Nanobody substitutions against a stress-response A/B barrel protein

The target is a stress-response A/B barrel domain-containing protein from Hyphomicrobiales, possibly a single domain of it.

Target sequence: MQHMAVFNLRYAPESSEEASFIKTIEYLGTLQGVKNYKVWRQTGAQADFAFAISMEFETVADFRSYMLNEDHLNFAYDKWYPHIRNSMDINLEEMTDKEVGRP

Starting nanobody, numbered sequentially along the chain: QVQLQESGGGLVQAGGSLRLSCAASGQIFRLLTVGWFRQAPGKEREFVALISGFPGSTYYADSVQGRFTISRDNAETTVYLQMNSLKPEDTAVYYCAATAYRYTTRPEDYAYWGQGTQVTVSS

The two are predicted to dock like this:
């Protein structure tokens, strides 16, 4: 499954606080169960969010374990939420060939 | 791992008050958002109130806003729901639940659930 968070920061674009935060969130990619961790900059002209992170988990159970992991929870409260102006979580499962009408 | 146990339910007259407690075991409980849900006979489980683990923000369903207060003790092992000005419509089984999300009113997002405590409000 794919987990994404889209977000805006409380800091001015291209500020040192922005750069420091982007470096700090690399930590999330080191947590147990996280695969294919990426940090994204939005390039769309009328998008509501400037940044994203994305990660994958082999199972929903692995994702739930990540969400409930104390290191993740402490990081979220200490290093993520204080810097976020607004955000939205996006959790995705790939639709099967049958569901989309592929033979 | 977290285990939740509600207490403090009972029978009360309309206009009265009750205080529900949600006691938890497990070290991560202090980091979780705790919500109260309720279910009346023949109805779906509905959101009542939540309190986040940080910064301790609260959010209430419109039907209870101003009458109910959710709080968390200093030891971070117990969450309370103070219910004032109770109405017969508040009659339900009340459940506490916990989630890793900072904010959600959806029951399916809650990972841990208590067994429930009955609240009955008589006319």
């Amino acid at each position: 499954m794919q987990h994404m968070a889209v977000f805006n920061l409380r800091y001015a674009p291209e500020s040192s606080e922005e750069a420091s935060f982007i470096k700090t969130i690399e930590y999330l990619g080191t947590l147990q169960g996280v695969k294919n961790y990426k940090v994204w900059r939005q390039t769309g002209a009328q998008a509501d969010f400037a940044f994203a992170i994305s990660m994958e988990f082999e199972t929903v159970a692995d994702f739930r374990s990540y969400m409930l992991n104390e290191d993740h929870l402490n990081f979220a409260y200490d290093k993520w939420y204080p810097h976020i102006r607004n955000s939205m979580d996006i959790n995705l499962e790939e639709m099967t060939d049958k569901e989309v009408g592929r033979p | 791992q977290v285990q939740l146990q509600e207490s403090g339910g009972g029978l009360v007259q309309a206009g009265g008050s009750l205080r529900l407690s949600c006691a938890a075991s497990g070290q991560i409980f202090r980091l979780l958002t705790v919500g109260w849900f309720r279910q009346a006979p023949g109805k779906e489980r509905e959101f009542v109130a939540l309190i986040s683990g940080f910064p301790g923000s609260t959010y209430y369903a419109d039907s209870v806003q101003g009458r109910f207060t959710i709080s968390r003790d200093n030891a971070e092992t117990t969450v309370y729901l103070q219910m004032n000005s109770l109405k017969p419509e508040d009659t339900a089984v009340y459940y506490c639940a916990a989630t890793a999300y900072r904010y959600t009113t959806r029951p399916e997002d809650y990972a841990y659930w208590g067994q429930g405590t009955q609240v009955t409000v008589s006319s």

Every structure here, and every gain, loss or tie, is a computed estimate rather than a measurement.

1. The variant has isoleucine in place of Arg102, a residue in the binder's CDR3 loop that rests against the target's Tyr81. Predicted affinity decreases, and the starting design stays. No reliable pose emerges, so there are no new contacts to read. Arginine can lay its long chain and flat tip along an aromatic ring, which the short, branched isoleucine probably does less well.

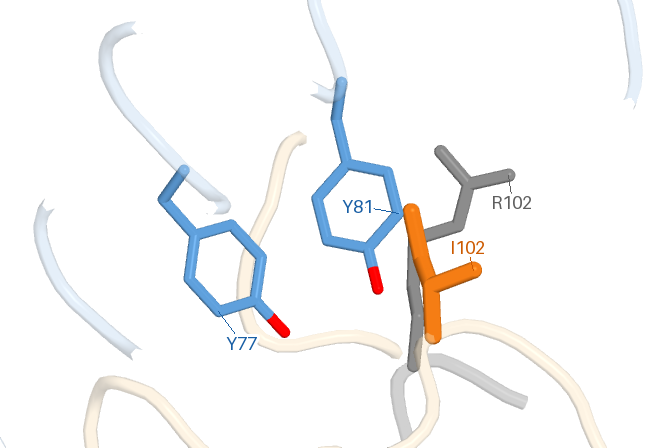
Isoleucine in place of binder Arg102, near target Tyr77 and Tyr81, with the old side chain in gray, the new one in orange and target residues in blue. Only one of the repeated predictions is pictured each time, with dashes for its possible hydrogen bonds; the discussion ignores those that don't recur across predictions.

2. Isoleucine goes in place of Ala100, a CDR3 residue touching the target's helical Met67 and Leu68. This scores below the starting design, and its placement is uncertain. A larger hydrophobic group suits these neighbors chemically, but there may be room for little more than alanine's methyl.

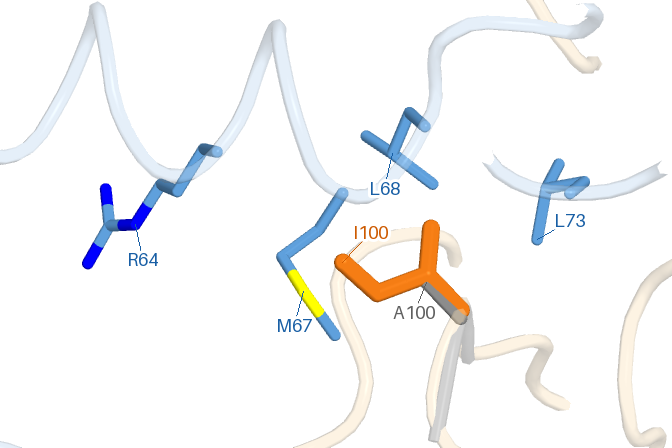
Isoleucine in place of binder Ala100, overlaid on the earlier design's pose, with target Arg64, Met67, Leu68 and Leu73.

3. Arginine takes the place of Tyr101 in CDR3, which lies against the target's Met67 and hydrogen-bonds to Asn91 on a strand. The substitution is expected to hurt, and the complex cannot be modelled with confidence. Arginine can donate hydrogen bonds too, so the likelier problem is trading a ring for a charge beside the nonpolar methionine.

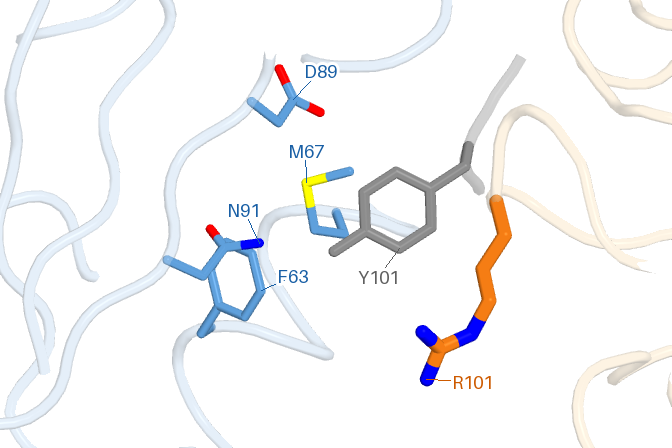
Arginine in place of binder Tyr101, with target Phe63, Met67, Asp89 and Asn91.

4. This variant carries tryptophan in place of Leu31, a CDR1 residue that meets Glu70, Leu73 and Asn74 on a target helix. The modelled interface deteriorates, leaving no dependable pose. Leucine seems to fit closely along the helix, and the broad, rigid indole may not settle into the same space.

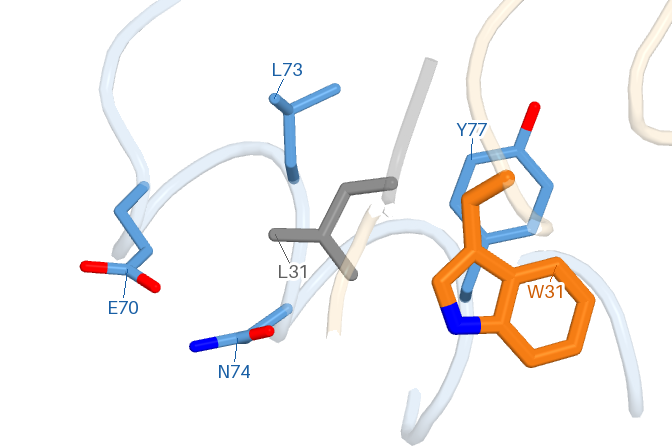
Tryptophan in place of binder Leu31, with target Glu70, Leu73, Asn74 and Tyr77.

5. Tyrosine is tried in place of the same Leu31, which touches the target's Glu70, Leu73 and Asn74. It scores below the starting design, again without a trustworthy pose. Its hydroxyl could in principle pair with the polar neighbors, but the results for both aromatics suggest that leucine's compact shape matters more.

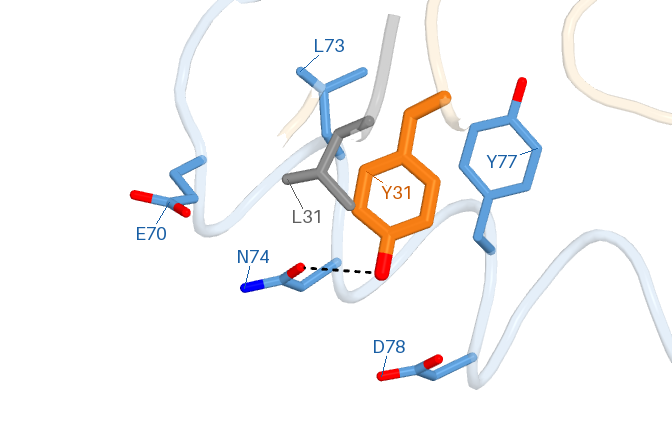
Tyrosine in place of binder Leu31, with target Glu70, Leu73, Asn74, Tyr77 and Asp78.

6. Two CDR2 substitutions come together: tyrosine in place of Phe54 and glycine in place of Pro55. Phe54 rests on the target's Tyr77, while Pro55 makes no consistent contact. The modelled interface improves greatly, and this becomes the best design so far, with both substitutions carried forward. Tyr54 keeps Tyr77 and also reaches the target's Tyr81 and Pro82. Gly55 makes no consistent contact either, and the backbone hydrogen bond from binder Gly53 to Tyr77 disappears. Replacing rigid proline with glycine may let the loop seat its ring across a wider patch, but the gain cannot be assigned to either substitution alone.

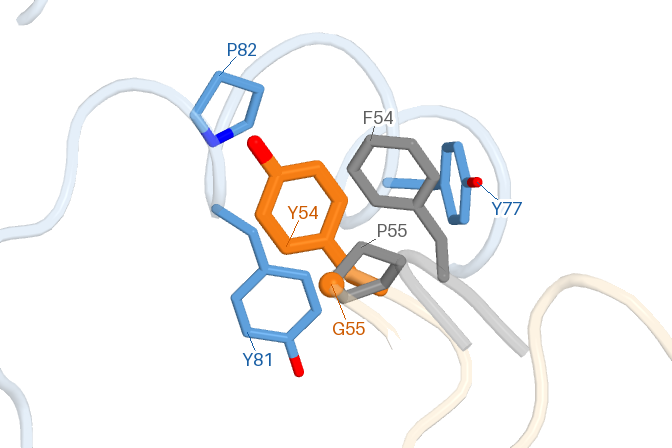
Tyrosine and glycine in place of binder Phe54 and Pro55, with target Tyr77, Tyr81 and Pro82.

7. Isoleucine goes in place of Arg30 in CDR1, which only grazes the target's Asn74 and Tyr77. Predicted affinity decreases sharply from the best design so far, and the pose is uncertain. Such light contacts do not explain so large a loss. The arginine may help shape the loop or provide a useful charge at the rim.

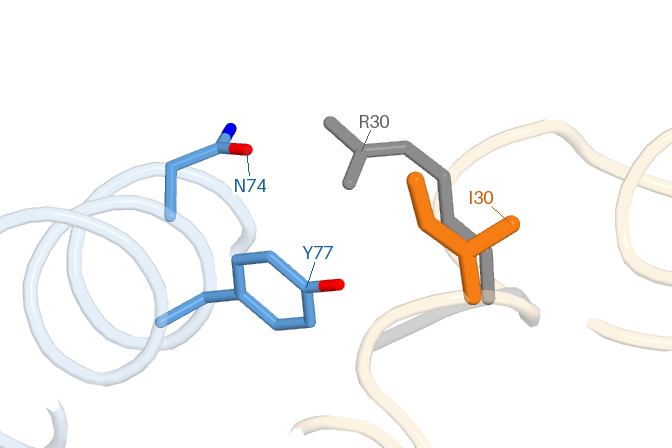
Isoleucine in place of binder Arg30, overlaid on the earlier design's pose, with target Asn74 and Tyr77.

8. The variant combines threonine in place of Ala100 with glutamate in place of Tyr101. Both old residues now touch the target's Met67, and Tyr101 also hydrogen-bonds to Asn91. The pair scores far below the best design so far and yields no reliable complex. Threonine may crowd position 100, while glutamate removes a ring and could bring negative charge near the target's Asp89. Either or both could be responsible.

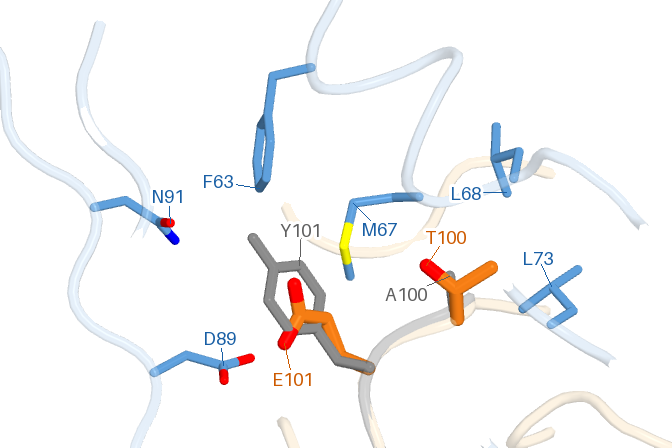
Threonine and glutamate in place of binder Ala100 and Tyr101, overlaid on the earlier design's pose, with target Phe63, Met67, Leu68, Leu73, Asp89 and Asn91.

9. Arginine takes the place of Ala100, whose methyl sits against the target's Met67. This is expected to hurt considerably, and the binder's position becomes unclear. A long, charged side chain is probably hard to accommodate in a confined, largely nonpolar spot.

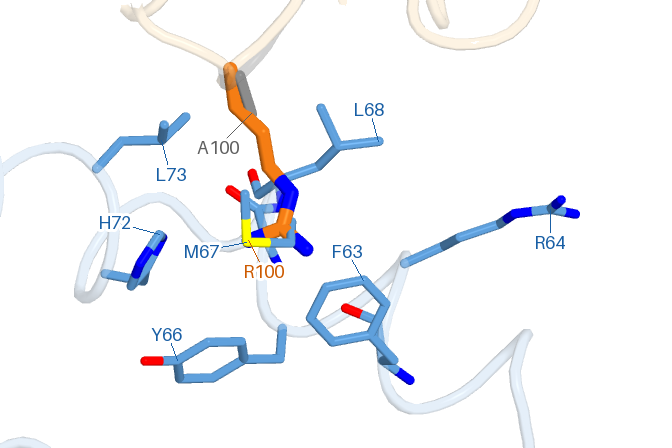
Arginine in place of binder Ala100, overlaid on the earlier design's pose, with target residues including Met67, Leu68, His72 and Leu73.

10. Glycine goes in place of Ala111, a CDR3 residue in contact with the target's Leu68. The modelled interface deteriorates markedly, with no convincing pose. Only a methyl group is removed, but that likely both sacrifices a hydrophobic contact and loosens the loop's backbone.

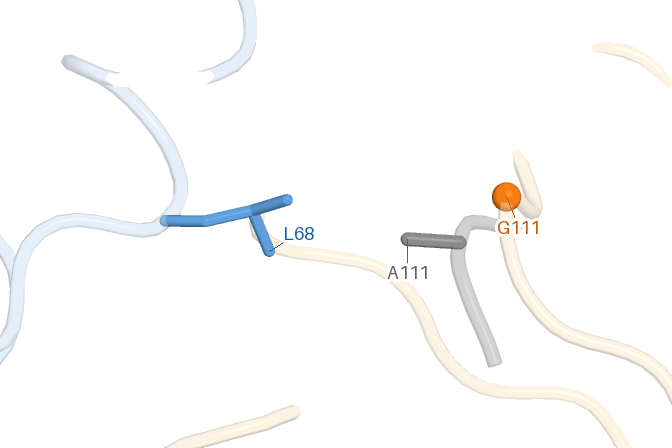
Glycine in place of binder Ala111, with target Leu68.

11. This variant has leucine in place of Ala100, next to the target's Met67. It scores far below the best design so far and cannot be placed reliably. Isoleucine, arginine and leucine have each lowered predicted affinity here as single substitutions. They differ in charge and branching but are all larger than alanine, which points to a limit on size.

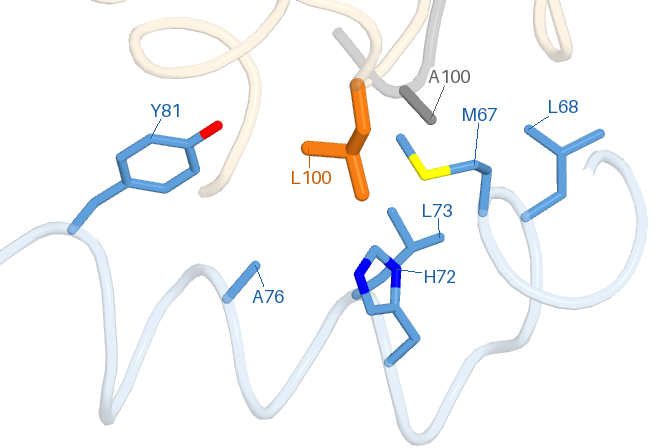
Leucine in place of binder Ala100, with target Met67, Leu68, His72, Leu73, Ala76 and Tyr81.

12. Tyrosine takes the place of Arg102, which lies against the target's Tyr81. Predicted affinity increases, and Tyr102 is carried forward in the best design so far. The new residue has the same partner, Tyr81, so the gain probably comes from a better fit to that ring. Together with the isoleucine result, this suggests that an extended, flat surface counts for more here than hydrophobicity alone, and that the positive charge is dispensable.

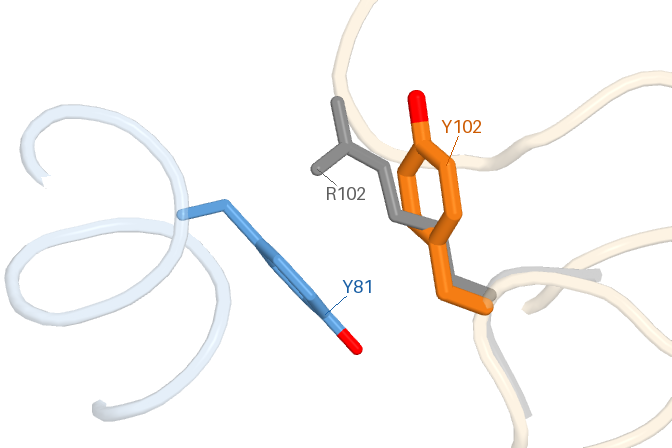
Tyrosine in place of binder Arg102, with target Tyr81.

13. Glutamine in place of Leu31 is paired with asparagine in place of Tyr112. At this stage Leu31 touches the target's Leu73, Asn74 and Tyr77, and Tyr112 in CDR3 touches Leu68. The modelled interface deteriorates severely, and no pose can be trusted. Each substitution puts a polar amide where a more hydrophobic side chain met a target leucine. That is a plausible cost at both sites, though their shares cannot be separated.

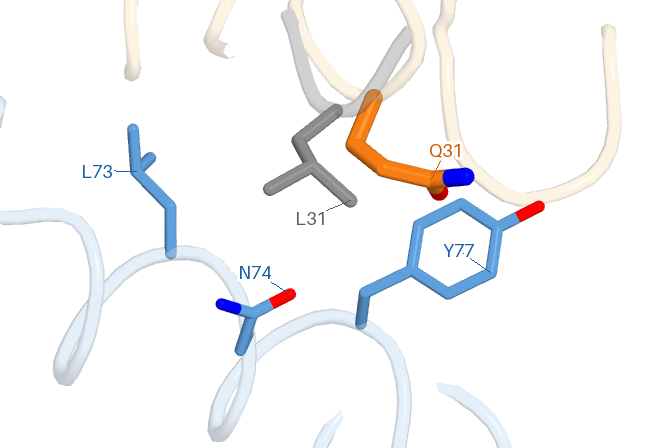
Glutamine in place of binder Leu31, overlaid on the earlier design's pose, with target Leu73, Asn74 and Tyr77.

14. The variant has arginine in place of Ile28 and histidine in place of Tyr102. Ile28, in CDR1, contacts the target's Glu70 and Leu73, while Tyr102 rests on Tyr81. Predicted affinity decreases steeply, and the arrangement of the complex is uncertain. Arginine might pair with Glu70 but could fit poorly against Leu73, and histidine offers Tyr81 a smaller, more polar ring. Neither can be singled out as the cause.

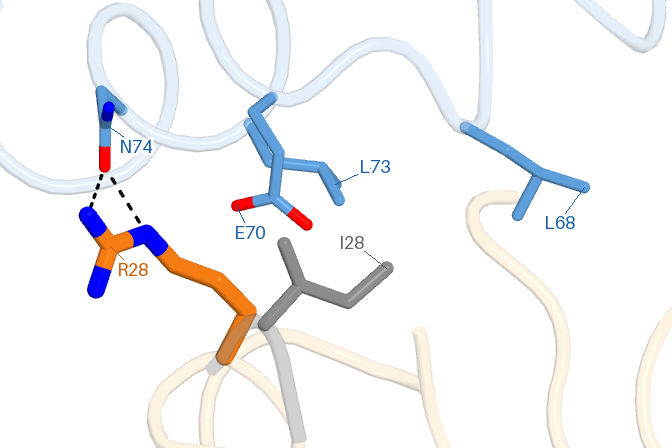
Arginine in place of binder Ile28, with target Leu68, Glu70, Leu73 and Asn74.

15. Alanine goes in place of Leu32, a CDR1 residue that touches the target's Leu73. The substitution is expected to hurt badly, and it leaves no dependable pose. Binder residues 28, 31 and 32 all converge on Leu73, so shortening one of them likely opens a gap in that hydrophobic cluster.

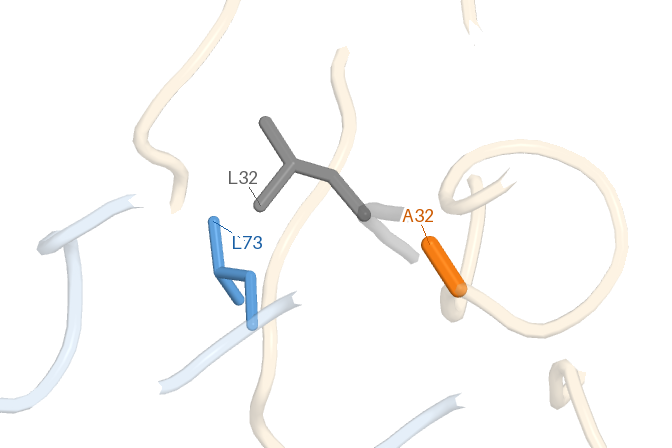
Alanine in place of binder Leu32, with target Leu73.

16. Phenylalanine takes the place of Tyr101, which here touches the target's Met67 and Asp89 and hydrogen-bonds to Asn91. Predicted affinity is essentially unchanged, and the best design so far keeps its tyrosine. Phe101 holds on to Met67 and picks up the target's Phe63, losing Asp89 and Asn91. Binder Ala100 also regains contact with the target's Leu68. The added nonpolar contact may offset the missing hydrogen bond, or that bond may contribute little.

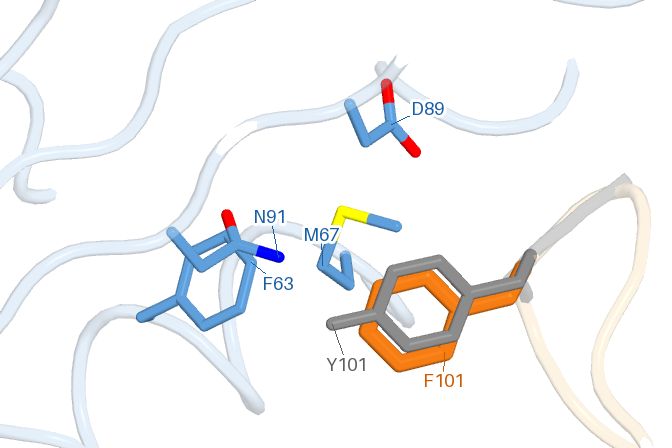
Phenylalanine in place of binder Tyr101, with target Phe63, Met67, Asp89 and Asn91.

17. Serine goes in place of Gly53, a CDR2 residue that only brushes the target's Tyr77. The variant scores above the best design so far and replaces it, so Ser53 is carried forward. The serine lightly touches both Tyr77 and Tyr81 of the target, which hardly accounts for the gain. Being less flexible than glycine, it may steady the loop that presents Tyr54.

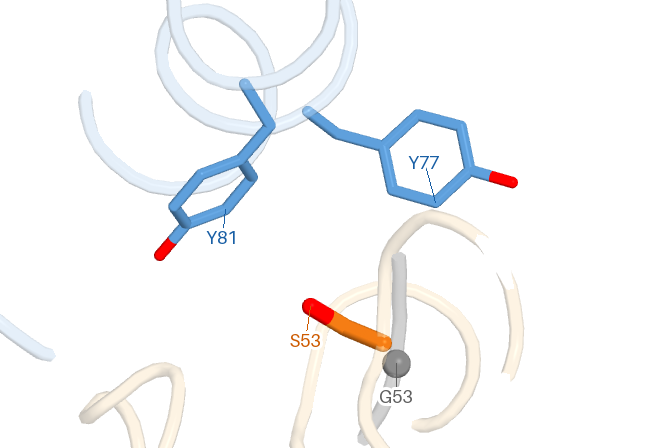
Serine in place of binder Gly53, with target Tyr77 and Tyr81.

18. Phenylalanine in place of Tyr101 is tried again, now with Ser53 present. The tyrosine contacts the target's Met67 and hydrogen-bonds to Asn91. The variant scores about level with the best design so far, and Tyr101 stays. As before, Phe101 lies against the target's Phe63 and Met67. Two ties, set beside the loss with arginine, suggest that the ring matters more than its hydroxyl.

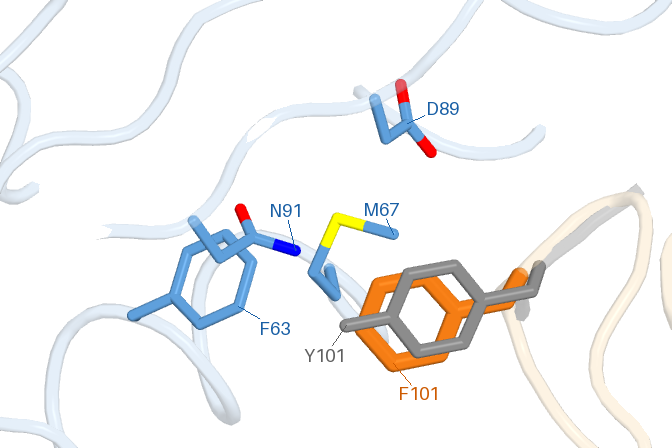
Phenylalanine in place of binder Tyr101 in the design carrying Ser53, with target Phe63, Met67, Asp89 and Asn91.

19. Leucine takes the place of Tyr54, which spans the target's Tyr77, Tyr81 and Pro82. Predicted affinity decreases greatly, and the binder has no reliable pose. Leucine is hydrophobic but probably lacks the reach and flat face needed to cover two aromatic rings and a proline. This supports an important role for Tyr54, without settling how much Gly55 contributed when the two arrived together.

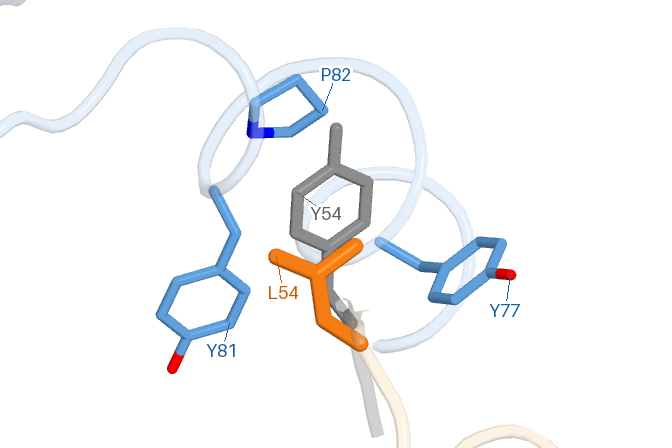
Leucine in place of binder Tyr54, with target Tyr77, Tyr81 and Pro82.

The best design overall is variant 17, which differs from the start by Ser53, Tyr54, Gly55 and Tyr102. It scores far above the starting design, and its interface is modelled with confidence.

Final sequence: QVQLQESGGGLVQAGGSLRLSCAASGQIFRLLTVGWFRQAPGKEREFVALISSYGGSTYYADSVQGRFTISRDNAETTVYLQMNSLKPEDTAVYYCAATAYYYTTRPEDYAYWGQGTQVTVSS

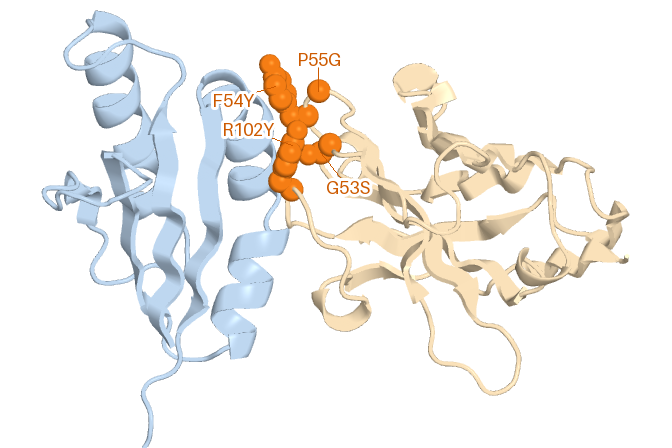
The whole final complex, with the target in pale blue, the binder in pale orange and the side chains that differ from the start as orange spheres.

The predictions favor a binder that covers the target's mostly helical surface with closely fitted aliphatic and aromatic side chains. At the target's Tyr77, Tyr81 and Pro82, they favor tyrosines at binder positions 54 and 102, with serine at 53 and glycine at 55, although that glycine was never tested alone. Around the target's Leu73, they favor keeping the binder's Ile28, Leu31 and Leu32, along with Arg30 at the rim. Against the target's Met67 and Leu68, they favor small alanines at binder positions 100 and 111. Binder position 101 does best with a ring beside Met67, either tyrosine bonding to the target's Asn91 or phenylalanine reaching its Phe63.

The substitutions expected to hurt are those that enlarge binder position 100, put a large ring at 31, shorten 32 or 111, bring charge to 101, or place a branched aliphatic group at 30, 54 or 102. Polar replacements at 28, 31, 102 and 112 also call for caution, though they were only tested in pairs. Overall, the predictions favor extra aromatic surface toward the target's Tyr81 and leave little room for change around its Leu68 and Leu73.